# Fitting an antibody to a dynein light chain

How does a binder grip a surface where greasy side chains lie among charged ones? It must cover the hydrocarbon without stranding a charge away from water or a partner. This largely helical site on a Brassica dynein light chain poses that problem to an antibody Fv.

Target sequence: MLEGKAKVEDTDMPVKMQMKALNIASQSLDLFDVSDCQPIAAHIKKEFDERYGSGWQCVVGSNFGCFFTHSKGTFIYFHLGTLNFLIFKGATL

Starting Fv: VH: EVQLVESGGGLVQPGGSLRLSCVASGFTNSRTELNWVRQAPGKGLEWLSYIKVDVDIIYYADSVKGRFTISRDNAKNSMYLQMNSLRAEDTAVYYCVRIERASPRDPPFELIESWGQGTLVTVSS VL: DIVMTQSPLSLPVTPGEPASISCRSSQSLRLFGKSILDWYLQKPGQSPQLLIYLLSKRASGVPDRFSGSGSGTDFTLKISRVEAEDVGVYYCMQHPFSRTFGQGTRLEIK

All structures and binding effects here are computed rather than measured. Binder residues carry the label VH or VL, and numbering runs sequentially along each chain.

At the start, VL loops lie against the target helices bearing Q27 and E47, while VH meets target D30, D33 and the N-terminal strand. Each candidate is made from, and compared with, the best design so far, called the working design.

## 1. VL P96E

VL P96, in CDR-L3, makes a backbone hydrogen bond with target Q27. Probably, the change to glutamate leaves the modelled binder holding the target more tightly.

VL E96 keeps that bond and adds a backbone hydrogen bond with target N23 and a salt bridge with target R51. These gains plausibly outweigh the loss of the VH R101 salt bridge with target D30. The change is kept.

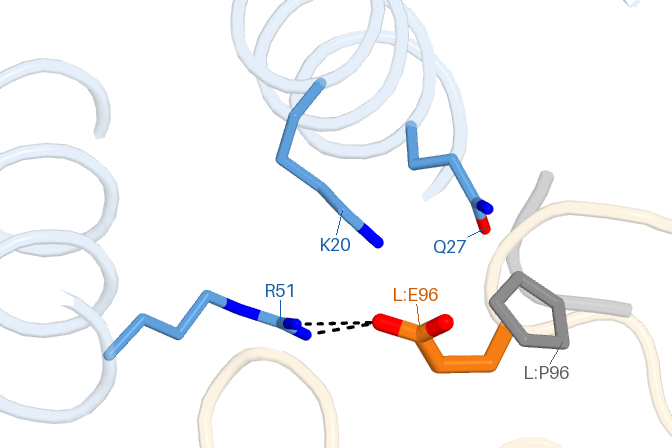
VL P96E beside target K20, Q27 and R51 (blue), with the old side chain (gray) laid onto the pose of the new (orange). Dashes in these pictures mark polar contacts in a single prediction; the text goes by what most predictions agree on, which may be fewer bonds.

## 2. VH D54Q and VH P104Q

VH D54, in CDR-H2, grazes target G81, and VH P104, in CDR-H3, grazes target D33. What happens to predicted binding with these glutamines is that it stays about the same.

VH Q54 rests against target V34, VH Q104 remains peripheral, and VH R101 regains its salt bridge. The added contacts bring no clear benefit, and the working design stands.

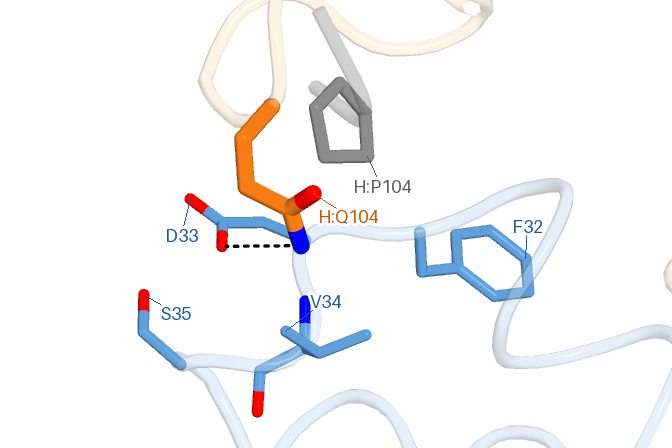
VH P104Q near target F32, D33, V34 and S35.

## 3. VH P107G and VL R30F

VH P107, in CDR-H3, brushes target L31, while VL R30, in CDR-L1, just reaches target E47 and R51. Under these changes, computed affinity drops sharply.

Neither new residue holds a contact, and VL E96 loses its links to target N23 and R51. Glycine may loosen CDR-H3, or phenylalanine may suit the charged surroundings poorly. Both are discarded.

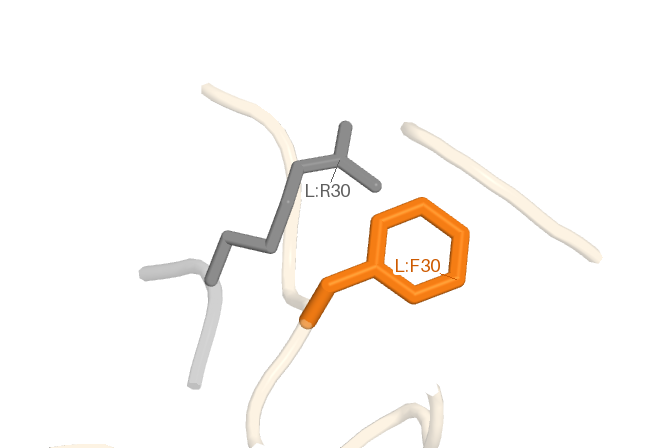
VL R30F, with no target residue close enough to draw.

## 4. VH V55L and VL I36L

VH V55, in CDR-H2, lies against target L80, and VL I36, in CDR-L1, skims target L31. With leucine at both positions, the binder is predicted to hold on more tightly.

VH L55 now meets target L29, and VL L36 lightly touches target Q27 and L31. Nearby, VL R30, L31 and K34 gain contacts with target R51, I24 and L31, respectively, suggesting a better seated CDR-L1. Both changes carry forward.

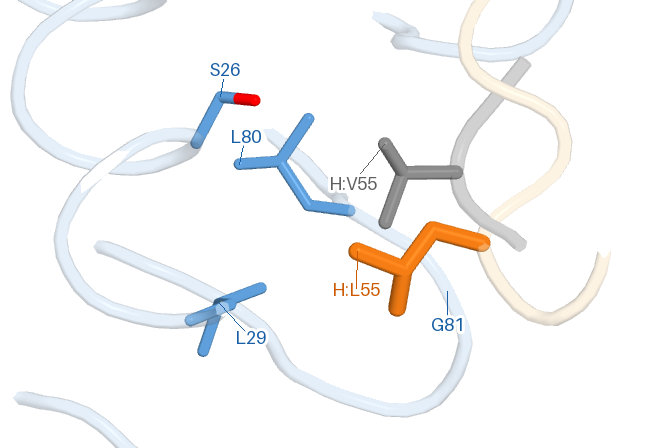
VH V55L among target S26, L29, L80 and G81.

## 5. VL H95T and VL F97P

In CDR-L3, VL H95 makes a backbone hydrogen bond with target Q27, and VL F97 covers target M19, K20 and N23. What happens to modelled binding with this pair is that it goes down.

VL T95 only grazes target Q27, and VL P97 meets target L2 and N23. Between them, VL E96 loses its backbone bonds and its bridge to target R51, so the loop is probably distorted. Neither change is kept.

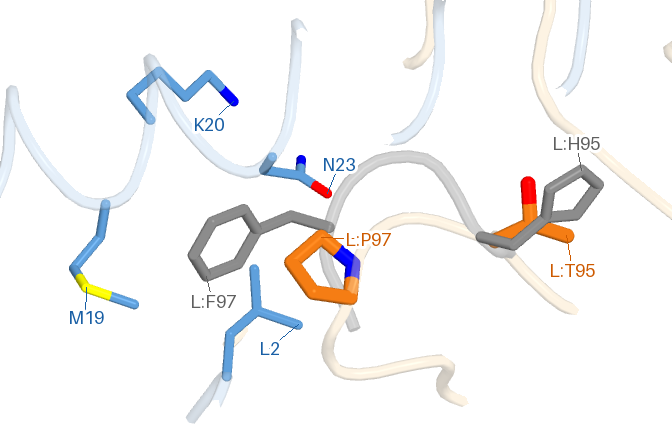
VL H95T and F97P with target L2, M19, K20 and N23.

## 6. VL L36I

VL L36, in light contact with target Q27 and L31, returns to isoleucine. Under this reversal, predicted affinity goes down.

VL I36 brushes only target L31, and VL K34 no longer rests on that residue. This isolates one change from candidate 4 and supports leucine, which stays. Isoleucine branches closer to the backbone and may position the loop less well.

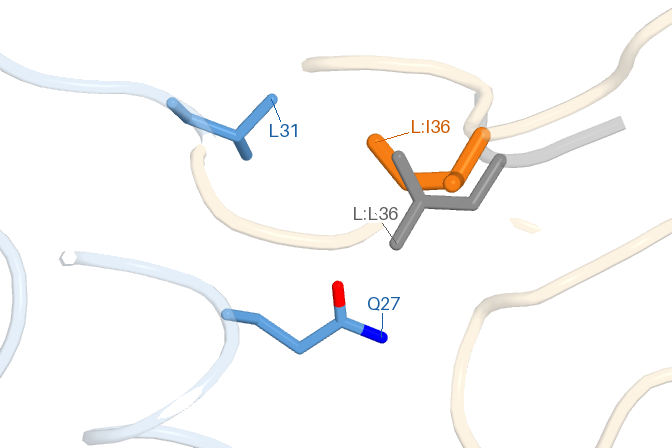
VL L36I beside target Q27 and L31.

## 7. VL E96Y

VL E96 has backbone hydrogen bonds with target N23 and Q27 and pairs with target R51. Probably, tyrosine leaves the modelled binder attached far less tightly.

VL Y96 loses these interactions and merely skims target K45 and K46, while some VH packing also disappears. Removing the negative charge and adding bulk may shift the whole pose. Glutamate stays.

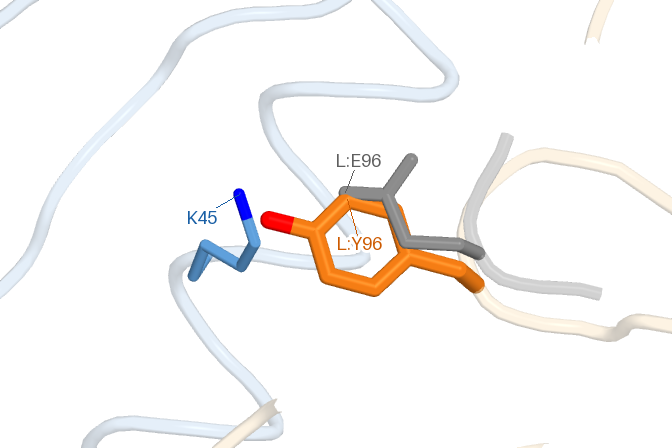
VL E96Y near target K45, with the old binder laid onto the new pose.

## 8. VH A102P and VH P104V

In CDR-H3, VH A102 has no lasting contact, and VH P104 brushes target F32 and D33. What happens to computed binding with these changes is that it goes up.

VH P102 remains out of contact, and VH V104 only grazes target D33. Elsewhere, VH R31 gains a hydrogen bond to the target D30 backbone, while VH F109 leaves target L31. Direct contacts explain little, though moving the proline may favor a useful loop shape. Both changes join the working design.

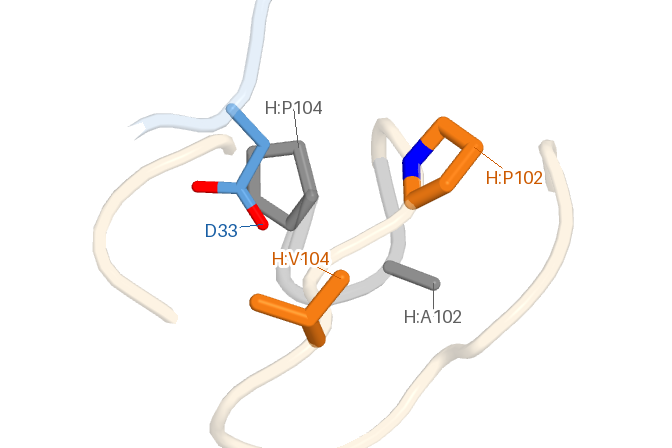
VH A102P and P104V near target D33, with the old binder laid onto the new pose.

## 9. VH R31P

VH R31, in CDR-H1, hydrogen-bonds to the backbone of target L29 and D30. Proline is expected to leave the binder holding the target less tightly.

VH P31 makes no persistent contact, and VH I58 loses its packing against target E3. The likely cause is that proline has neither arginine's reach nor its hydrogen-bond donors. Arginine stays.

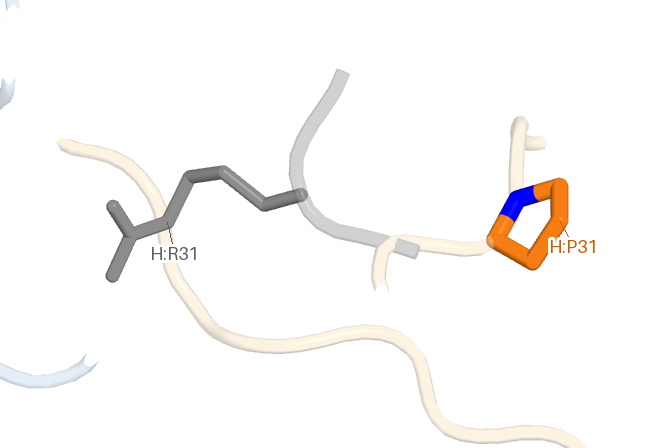
VH R31P, with the old binder laid onto the new pose and no target residue near enough to draw.

## 10. VH E33D and VL L31Q

VH E33, in CDR-H1, sits near the like charge of target D30. VL L31, in CDR-L1, lies across target I24, Q27 and E47. Under this pair, predicted affinity falls steeply.

VH D33 still faces the same repulsion. VL Q31 loses target I24, and VL F32 and K34 lose target F32 and L31, respectively. A polar amide may unsettle this hydrophobic patch, although the changes are not tested separately. Both are dropped.

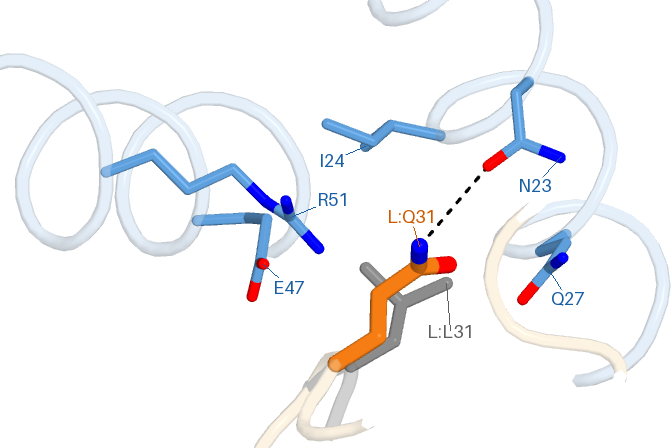
VL L31Q among target N23, I24, Q27, E47 and R51.

## 11. VL F32Q

VL F32, in CDR-L1, nestles among target I24, Q27, S28, L31, F32, H43, I44 and E47. Probably, glutamine leaves the modelled complex much more weakly bound.

VL Q32 keeps the backbone hydrogen bond with target E47 and gains further hydrogen bonding there, but packs only against target H43. Polar bonding apparently cannot replace a ring filling the space between helices. Phenylalanine stays.

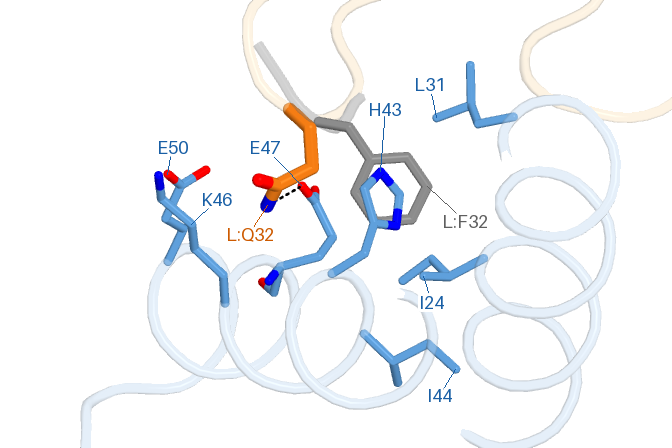
VL F32Q with target I24, L31, H43, I44 and E47.

## 12. VH R101N and VL L54F

VH R101, in CDR-H3, rests against target D30, and VL L54, in CDR-L2, against target L31. What happens to predicted binding here is that it weakens.

VL F54 keeps its partner, but VH N101 scarcely reaches target D30, and VH R31 loses its bond to that residue's backbone. The short, neutral asparagine is a plausible cause, though the larger ring may contribute. The working design stands.

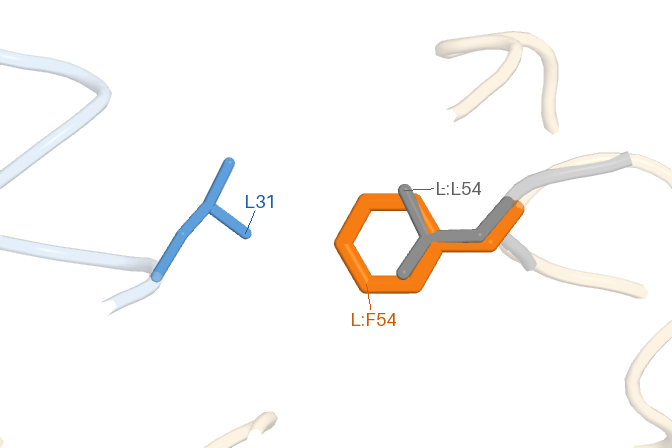
VL L54F beside target L31.

## 13. VH R101K and VH V104L

VH R101 lies against target D30, while VH V104 skims target D33. Under these changes, computed affinity holds roughly steady.

VH K101 keeps the packing and forms a salt bridge with target D30, and VH L104 makes a backbone hydrogen bond with target D33. The cost of displacing water may offset these gains. Lysine seems tolerated in this pairing, but neither change is adopted.

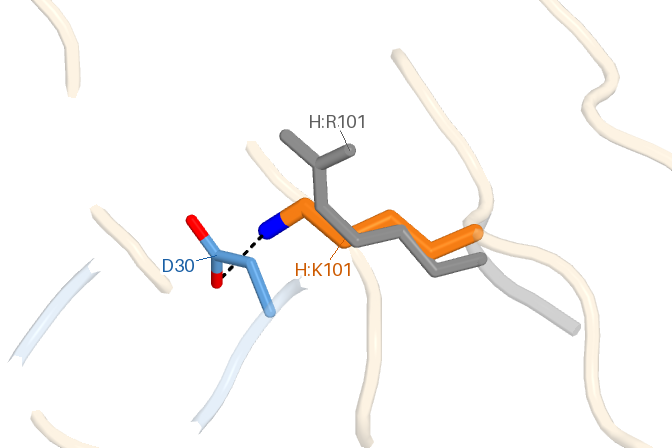
VH R101K beside target D30.

## 14. VH Y59I and VL L54I

VH Y59, in CDR-H2, contacts target L2, and VL L54 contacts target L31. The isoleucines are predicted to leave the binder gripping less tightly.

VH I59 still meets target L2, but VL I54 loses its hold on the target. That gap, or the missing tyrosine ring, may outweigh new packing between VH V104 and target D33. Both changes are set aside.

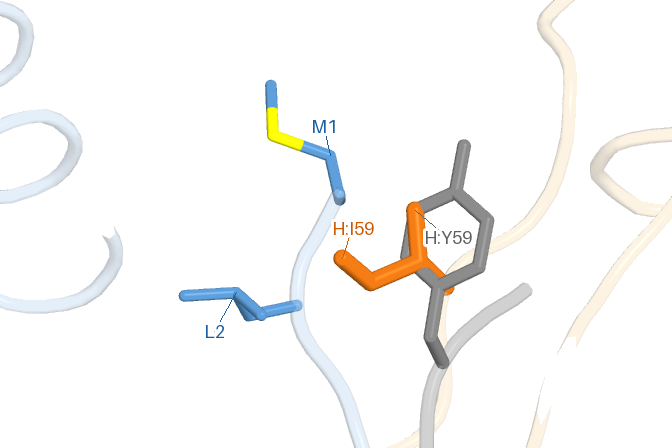
VH Y59I near target M1 and L2.

## 15. VL L31R and VL F97Y

VL L31 touches target I24, Q27 and E47, and VL F97 covers target M19, K20 and N23. What happens to modelled binding with this pair is that it drops a long way.

VL R31 keeps the packing, hydrogen-bonds to target Q27 and pairs with target E47, but sits near the positive target K20. VL Y97 retains only target N23, and VL R30 loses its bond with target R51. Repulsion, lost packing or both may be responsible. Neither change is kept.

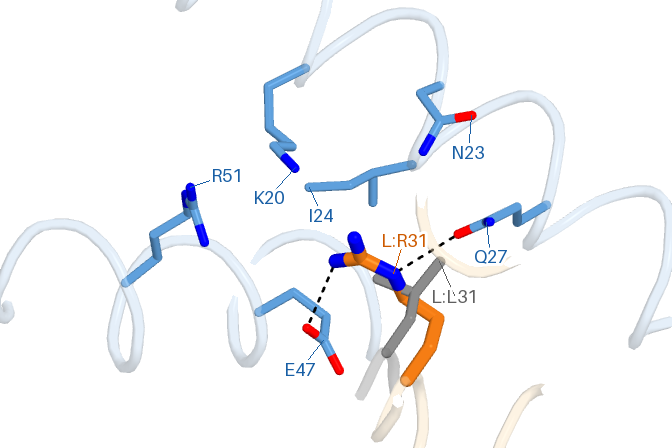
VL L31R among target K20, I24, Q27, E47 and R51.

## 16. VH R31K and VL E96Y

VH R31 bonds to the backbone of target L29 and D30. VL E96 now bridges target K20 and R51, besides its backbone bonds with target N23 and Q27. Under these changes, expected affinity goes down greatly.

VH K31 finds no stable partner. VL Y96 keeps the backbone bonds and engages target E47, but the salt bridges vanish. As in candidate 7, the missing negative charge is a likely cause, and lysine may add to the loss. The working design stands.

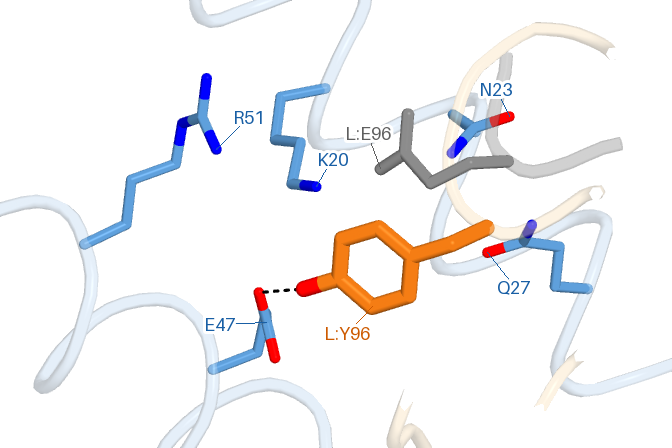
VL E96Y among target K20, N23, Q27, E47 and R51.

## What this target wants

The best design overall is candidate 8, carrying VH V55L, A102P and P104V with VL I36L and P96E. It is predicted to bind far better than the start, and its interface is modelled with confidence.

Final Fv: VH: EVQLVESGGGLVQPGGSLRLSCVASGFTNSRTELNWVRQAPGKGLEWLSYIKVDLDIIYYADSVKGRFTISRDNAKNSMYLQMNSLRAEDTAVYYCVRIERPSVRDPPFELIESWGQGTLVTVSS VL: DIVMTQSPLSLPVTPGEPASISCRSSQSLRLFGKSLLDWYLQKPGQSPQLLIYLLSKRASGVPDRFSGSGSGTDFTLKISRVEAEDVGVYYCMQHEFSRTFGQGTRLEIK

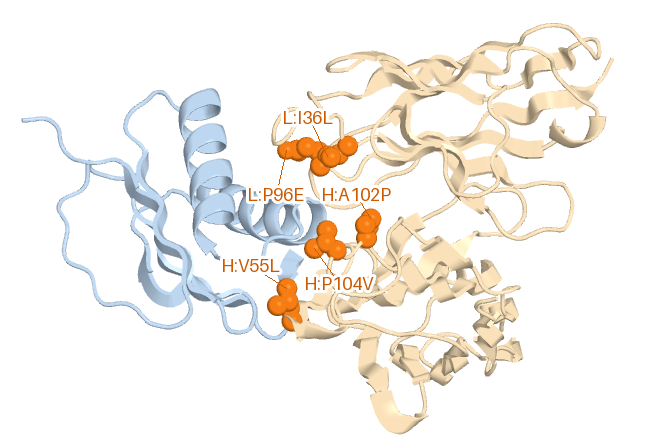
The final complex, with the target pale blue, the binder pale orange and side chains that differ from the start as orange spheres.

The predictions favor a hydrophobic center: an aromatic ring at VL 32 between the target helices, flanked by leucine at VL 31 and supported by leucine at VL 36. Paired changes suggest, less firmly, keeping VL L54 and F97.

Around that center, they favor glutamate at VL 96, facing target K20 and R51, and arginine at VH 31, reaching the target backbone. Long, positive side chains at VH 52 and 101 appear to suit target D30. VH D56 and I58 pair backbone to backbone with target K5 and E3, although neither position is varied.

The predictions argue against polar replacements in the hydrophobic center, removing the charge at VL 96, and proline at VH 31. An added hydrogen bond or salt bridge does not reliably improve computed binding, so each change is best judged together with the packing and loop contacts it disturbs.